# Substitutions in a nanobody directed at a DUF2948 protein

The target is a DUF2948 domain-containing protein from Alphaproteobacteria, possibly represented here by a single domain. Its site consists mainly of β-strands, where hydrophobic side chains lie among charged ones, together with adjoining loops.

Target sequence: MTTEEKIRLTASKDKDLKIISYLCQDAIFSKEEILFDKEKKLFIATFSRYCWEKEENNINKKNESHFRVVSGLQIKNVNSINYKNLNTKDLFLNLLAITNKKNKIFLHFSESIEIMLNYEKMSVLIEDIDVPWPTKLKPKHDI

Starting nanobody: DVQLVESGGGLVQPGGSLRLSCAASESLSNIPFMAWYRQGPGEQRELVAVISLLGITNYADSVKGRFTISRDNAKNMVYLLMSNLRPEDTAVYYCNRASWGPWGQGTQVTVSS

Here is the predicted structure of the unmutated complex.
Amino acid sequence: MTTEEKIRLTASKDKDLKIISYLCQDAIFSKEEILFDKEKKLFIATFSRYCWEKEENNINKKNESHFRVVSGLQIKNVNSINYKNLNTKDLFLNLLAITNKKNKIFLHFSESIEIMLNYEKMSVLIEDIDVPWPTKLKPKHDI
Amino acid sequence: DVQLVESGGGLVQPGGSLRLSCAASESLSNIPFMAWYRQGPGEQRELVAVISLLGITNYADSVKGRFTISRDNAKNMVYLLMSNLRPEDTAVYYCNRASWGPWGQGTQVTVSS
């Protein structure tokens, strides 16, 4: 396997964040794999994402090839976070978009669940942790 | 690039335990995700476990409950404690950062009855 098959992207500006947001559409987060450390101003999560960047033909296949991968998200310089509509029973969260408004990053999940991160200077990193695996299920959603 | 040296592998009977170590040439304090991978004979390299800078861990289903990943950022070390080893755990084990720098030599684990 080569590093060209793995994504590592950073964002310090809105346009970079939009690329990350696109790549993380329909990513599945586990609530237990999300952590914020206020003293370190560090937000970290791991998640499963659909590999939107890999929608290529396979040479001899009848169907489109679809892949998922385990990835990590790190957001630095975070002073505080707030949750919206998060039920204590929700174990998995389906990410729809990542947006920025001034000094607030928003993680928008399905069911109107939201994590808002107050930050000082944008520093967002995503990186793939595992090798992509094939899946027959392409994400479908109303967005 | 961070240089990584894996150690602690060996020959062990089924049900046995081993502790793998990964020594990094540079500080791990700013590396958000470190992981152990393994490659069995004729197989692709696969993720075994990942540990974040804040201690969040994730495990492959095949090793969940048997393996424990840990990191000691002060000592620039990552560990994999393997318990209740099975023949299918036989592989060369590698550590790396998630964004994959150069791979080390790995450490061979052989579980044989």

All structures and effects on binding reported here come from computation, not experiment. Numbering is sequential along each chain and follows no antibody scheme. Each trial alters the nanobody and is compared with the reference, the best design so far, initially the starting sequence.

## Trial 1: serine in place of Ile56, arginine in place of Trp100

Applied to the reference, Ser56 and Arg100 are predicted to disfavor binding strongly. In the reference, Ile56 of CDR2 lies against target Glu33, Ile34, Leu35 and Ile44, and Trp100 of CDR3 against target Lys6 and Val131. The variant has no reliable pose, perhaps because both substitutions remove nonpolar surface.

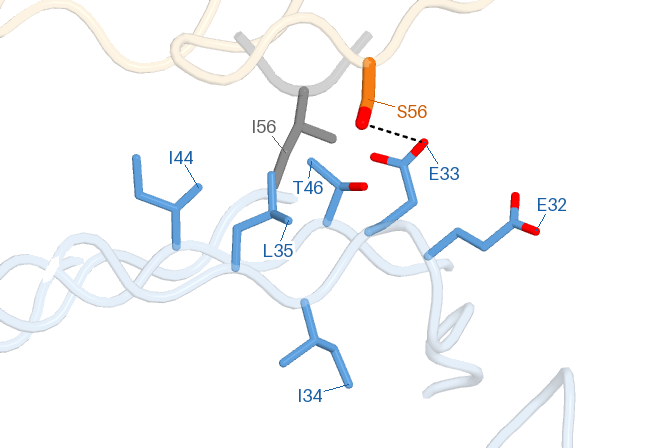
Serine in place of Ile56 near target Glu33, Leu35 and Ile44, with the old side chain gray, the new one orange and target residues blue. Each close-up shows one of several predicted models, with close polar atoms joined by dashes; some don't hold up in repeat predictions, and the text doesn't count them.

## Trial 2: methionine in place of Ala98, tyrosine in place of Ser99

With Met98 and Tyr99, predicted affinity decreases sharply. In CDR3, Ala98 fits against target Glu127 and Ile129 while its backbone hydrogen-bonds to target Lys6, and Ser99 touches target Arg8. Larger side chains may crowd this close approach, but no dependable complex emerges to confirm it.

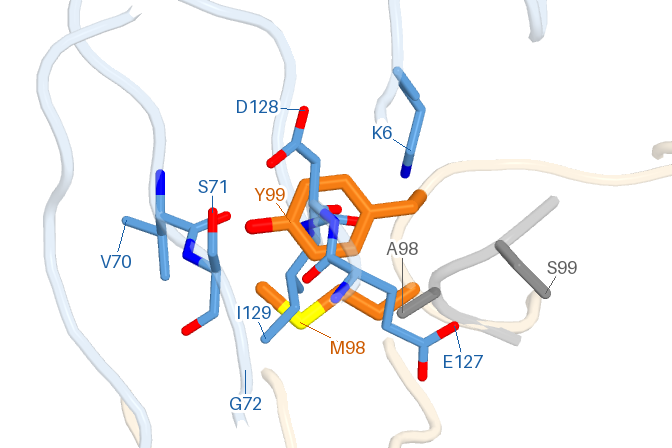
Met98 and Tyr99 overlaid on the reference pose, near target Lys6, Glu127 and Ile129.

## Trial 3: tyrosine in place of Pro32, isoleucine in place of Ser99

For the Tyr32/Ile99 variant, modelled binding shows a large loss relative to the reference. Pro32 of CDR1 rests on target Gln74, and Ser99 on target Arg8. The variant cannot be placed with confidence; added bulk or the loss of proline's backbone restraint could be responsible.

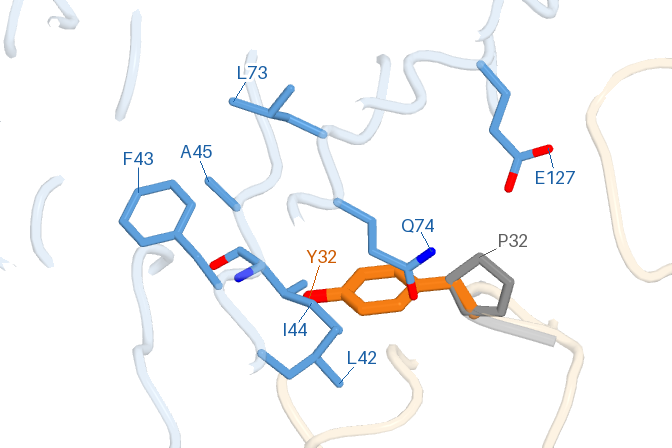
Tyr32 overlaid on the reference pose, near target Leu42, Ile44 and Gln74.

## Trial 4: proline in place of Phe33, asparagine in place of Ser99

The Pro33/Asn99 variant gives a large predicted affinity loss. Phe33 of CDR1 spans target Ile44, Thr46, Gly72, Glu127 and Ile129. Proline can neither cover that surface nor donate a backbone hydrogen bond, which may explain the lack of a settled pose, although Asn99 could contribute.

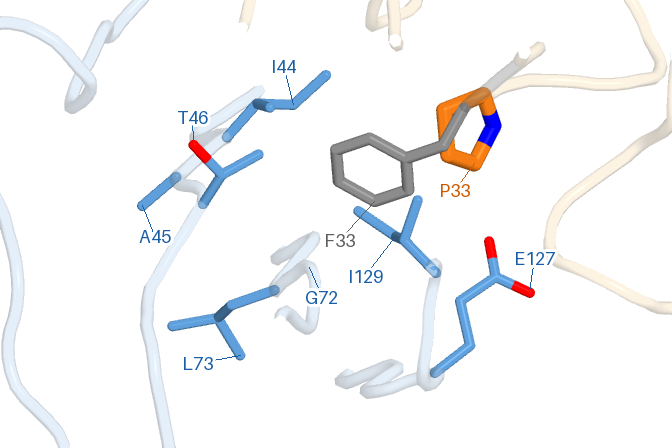
Pro33 overlaid on the reference pose, near target Ile44, Gly72 and Ile129.

## Trial 5: valine in place of Phe33, alanine in place of Leu54

Together, Val33 and Ala54 strongly disfavor computed binding. Leu54 of CDR2 normally nestles among target Leu35, Asp37, Leu42 and Ile44, next to the patch under Phe33. Both replacements are nonpolar but smaller and probably leave these surfaces underfilled; no credible pose is found.

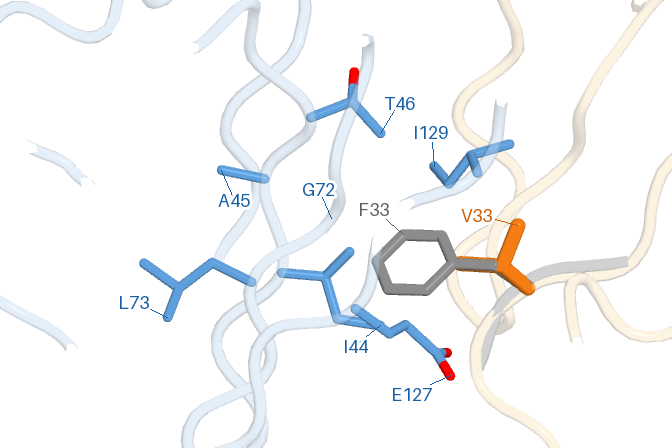
Val33 overlaid on the reference pose, near target Ile44, Thr46 and Ile129.

## Trial 6: asparagine in place of Ser99, glutamate in place of Gly101

As a result of Asn99 and Glu101, expected affinity decreases. Position 99 exchanges its contact with target Arg8 for a backbone hydrogen bond to target Lys6, and Glu101 reaches target Thr3, where glycine had no stable partner. These contacts do not explain the loss. A pose survives with Asn99, however, which casts suspicion on Pro33 in trial 4.

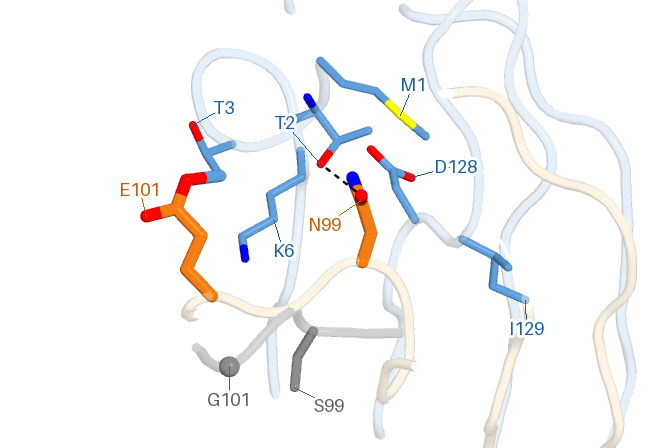
Asn99 and Glu101 near target Thr3 and Lys6, with the old binder overlaid on the new pose.

## Trial 7: serine in place of Ile56, lysine in place of Asn58

Predicted binding of the Ser56/Lys58 variant shows a gain, and it becomes the reference. In CDR2, Lys58 replaces asparagine's hydrogen bond to target Glu33 with a salt bridge and also meets target Val70. Ser56 keeps only target Glu33 and Leu35, while the nanobody's Leu54 gains target Phe36. Charge pairing plausibly helps, though neither substitution is isolated. Serine's acceptability here suggests that Arg100 was the greater problem in trial 1.

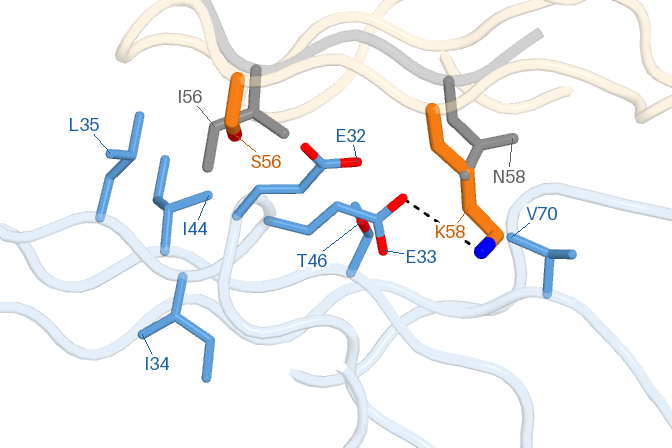
Ser56 and Lys58 near target Glu33, Leu35 and Val70.

## Trial 8: glutamine in place of Thr57, lysine in place of Arg97

The Gln57/Lys97 variant gives approximate parity in predicted affinity, and the reference stands. Position 57 only grazes target Glu33 with either side chain. Arg97 of CDR3 lies near the similarly charged target Arg8, whereas Lys97 has no persistent contact, so any eased repulsion brings no evident net benefit.

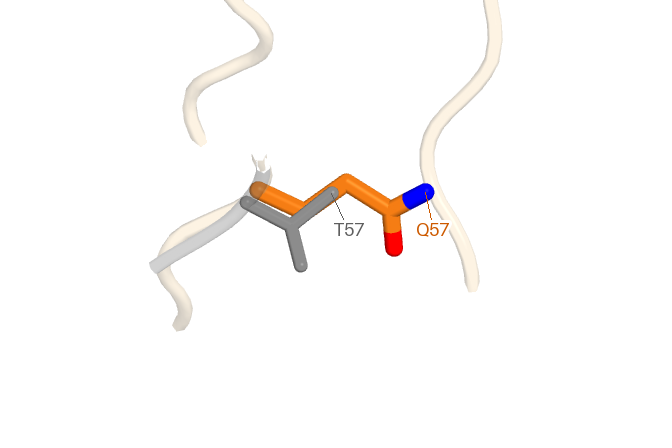
Glutamine in place of Thr57, with no target residue close enough to be drawn.

## Trial 9: isoleucine in place of Pro32, asparagine in place of Ser52

Applied to the reference, Ile32 and Asn52 are expected to disfavor binding heavily. Ile32 keeps target Gln74 and adds Leu125, and Asn52 in CDR2 stays on target Ile44. Yet the nanobody's Phe33 loses target Ile44 and Glu127, and its framework Leu47 loses target Ile129. A peripheral contact seems to come at the expense of central packing.

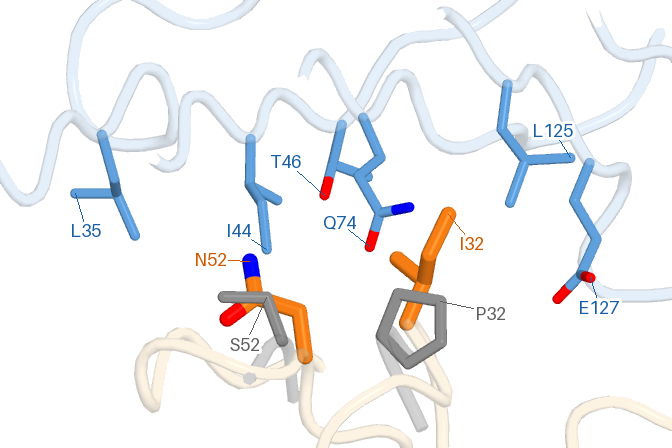
Ile32 and Asn52 near target Ile44, Gln74 and Leu125.

## Trial 10: histidine in place of Phe33, glutamine in place of Trp100

With His33 and Gln100, computed affinity decreases steeply. In the current reference, Phe33 also reaches target Leu73, while Trp100 lies along target Lys6, Ile7 and Arg8 and hydrogen-bonds to the target Asp128 backbone. The smaller, more polar replacements probably cannot reproduce this packing, and the pose becomes uncertain.

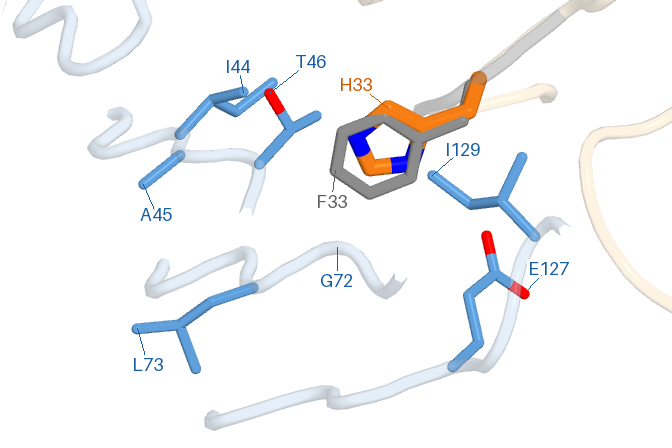
His33 overlaid on the reference pose, near target Ile44, Leu73 and Ile129.

## Trial 11: leucine in place of Phe33, phenylalanine in place of Ser56

For the Leu33/Phe56 variant, the predicted result is a large loss, with no trustworthy pose. Leucine lacks the flat ring that lies over target Gly72, while phenylalanine may be too bulky where Ser56 meets target Glu33 and Leu35.

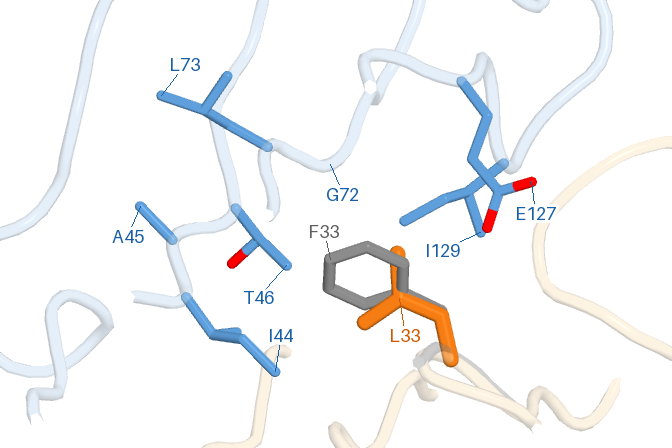
Leu33 overlaid on the reference pose, near target Thr46, Gly72 and Ile129.

## Trial 12: isoleucine in place of Val50, tyrosine in place of Gly55

The Ile50/Tyr55 variant gives a large loss in modelled affinity. In CDR2, Val50 contacts target Ile129 and Gly55 just brushes target Leu35. No convincing complex forms, possibly because isoleucine overfills its space or the turn needs glycine's flexibility.

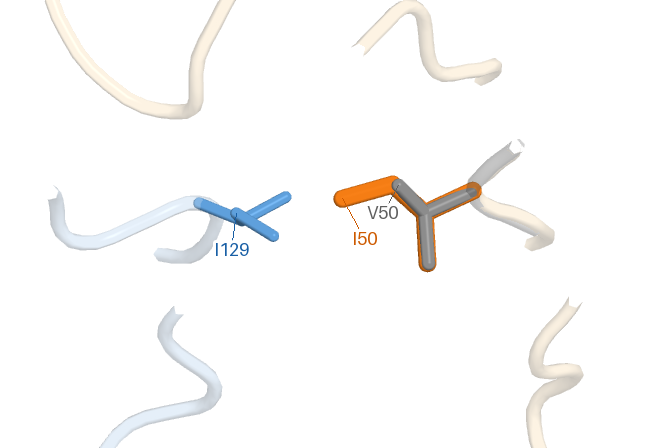
Ile50 overlaid on the reference pose, beside target Ile129.

## Trial 13: asparagine in place of Lys58, phenylalanine in place of Ser99

Asn58 and Phe99 together strongly disfavor predicted binding and leave the pose unresolved. The substitutions remove the salt bridge to target Glu33 and the hydroxyl of Ser99, a residue now hydrogen-bonded to target Lys6. Since the starting design docks with Asn58, the bulky Phe99 is the likelier cause.

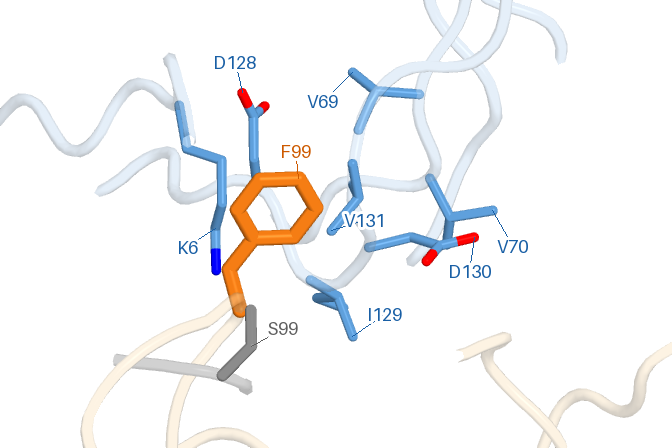
Phe99 overlaid on the reference pose, near target Lys6, Asp128 and Ile129.

## Trial 14: isoleucine in place of Phe33, glutamate in place of Trp100

As a result of Ile33 and Glu100, predicted affinity falls greatly, and no reliable arrangement remains. Both aromatic contacts are given up, and glutamate may additionally be repelled by target Asp128, whose backbone Trp100 engages.

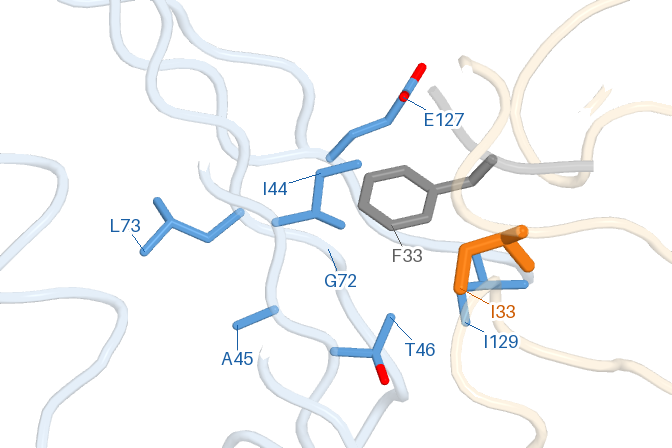
Ile33 near target Ile44, Gly72 and Ile129.

## Trial 15: lysine in place of Phe33, serine in place of Gly55

Computed binding of the Lys33/Ser55 variant shows a large loss, without a well-defined pose. Although target Glu127 is nearby, burying a charge between target Ile44 and Ile129 is probably costly. Ser55 may also strain the turn beside target Leu35.

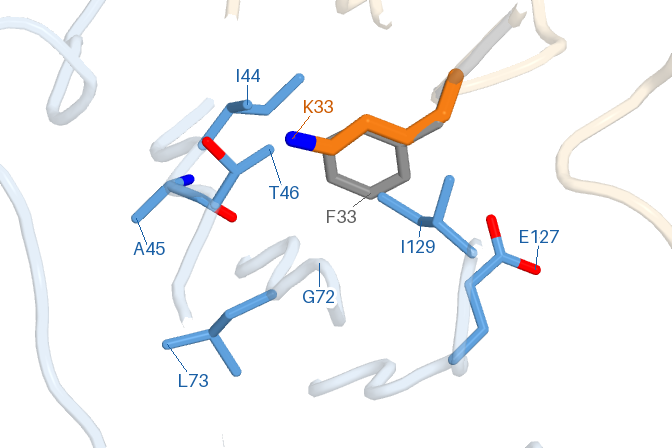
Lys33 overlaid on the reference pose, near target Ile44, Glu127 and Ile129.

## Trial 16: alanine in place of Thr57, tryptophan in place of Lys58

The Ala57/Trp58 variant gives a predicted affinity gain and becomes the reference. Trp58 gives up the salt bridge but still covers target Glu33 and Val70, while Ala57, like threonine, scarcely meets the target. The nanobody's framework Tyr37 and its Trp100 both gain contact with target Asp130. Broad ring packing may outweigh the lost charge pair, though alanine's share is unknown.

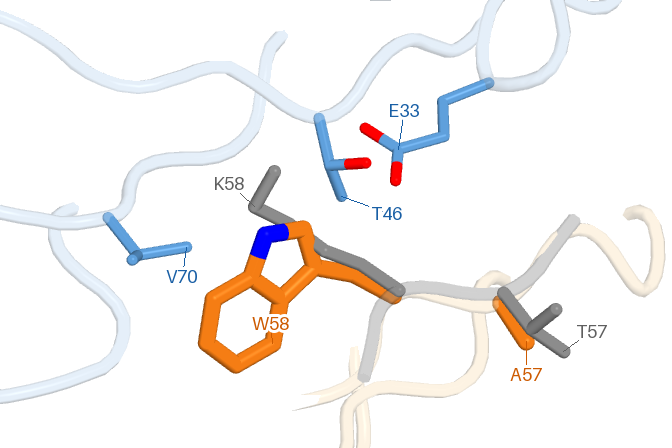
Ala57 and Trp58 near target Glu33, Thr46 and Val70.

## The resulting design

The best design overall carries Ser56 from trial 7 with Ala57 and Trp58 from trial 16. Its interface is modelled with confidence, and its predicted binding far exceeds that of the starting nanobody.

Final nanobody: DVQLVESGGGLVQPGGSLRLSCAASESLSNIPFMAWYRQGPGEQRELVAVISLLGSAWYADSVKGRFTISRDNAKNMVYLLMSNLRPEDTAVYYCNRASWGPWGQGTQVTVSS

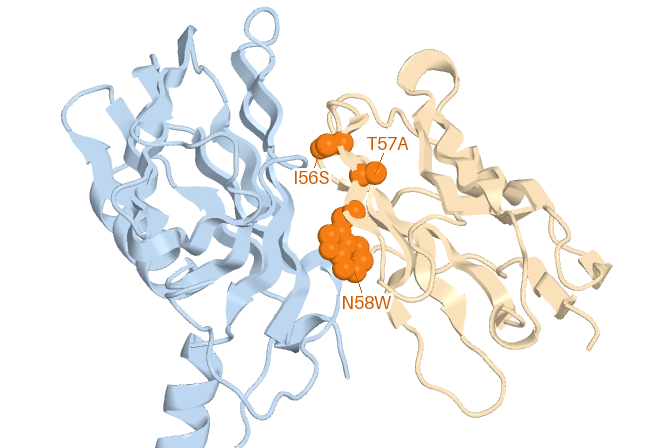
The final complex, with the target pale blue, the binder pale orange and side chains that differ from the start as orange spheres.

## What this target wants from a binder

The predictions favor a nonpolar center on the target's strands: nanobody Phe33 across target Ile44, Gly72 and Ile129, and nanobody Leu54 against target Leu35 and Leu42. The binder's Leu47, Val50 and Ala98 surround target Ile129, whose backbone hydrogen-bonds to framework Tyr37. At the flanks, they favor binder Trp100 near target Lys6 and Val131, and a long or broad side chain at position 58 over target Glu33 and Val70, with tryptophan in the best design. Binder position 56 can be small, and 57 tolerates varied side chains.

The predictions argue against replacing the binder's Phe33 or Trp100, enlarging Ala98 or Ser99, and disturbing Pro32 or Gly55. Because every substitution was tested in a pair, these cautions are inferences, best supported at positions 33, 99 and 100, where several different replacements each accompany a predicted loss.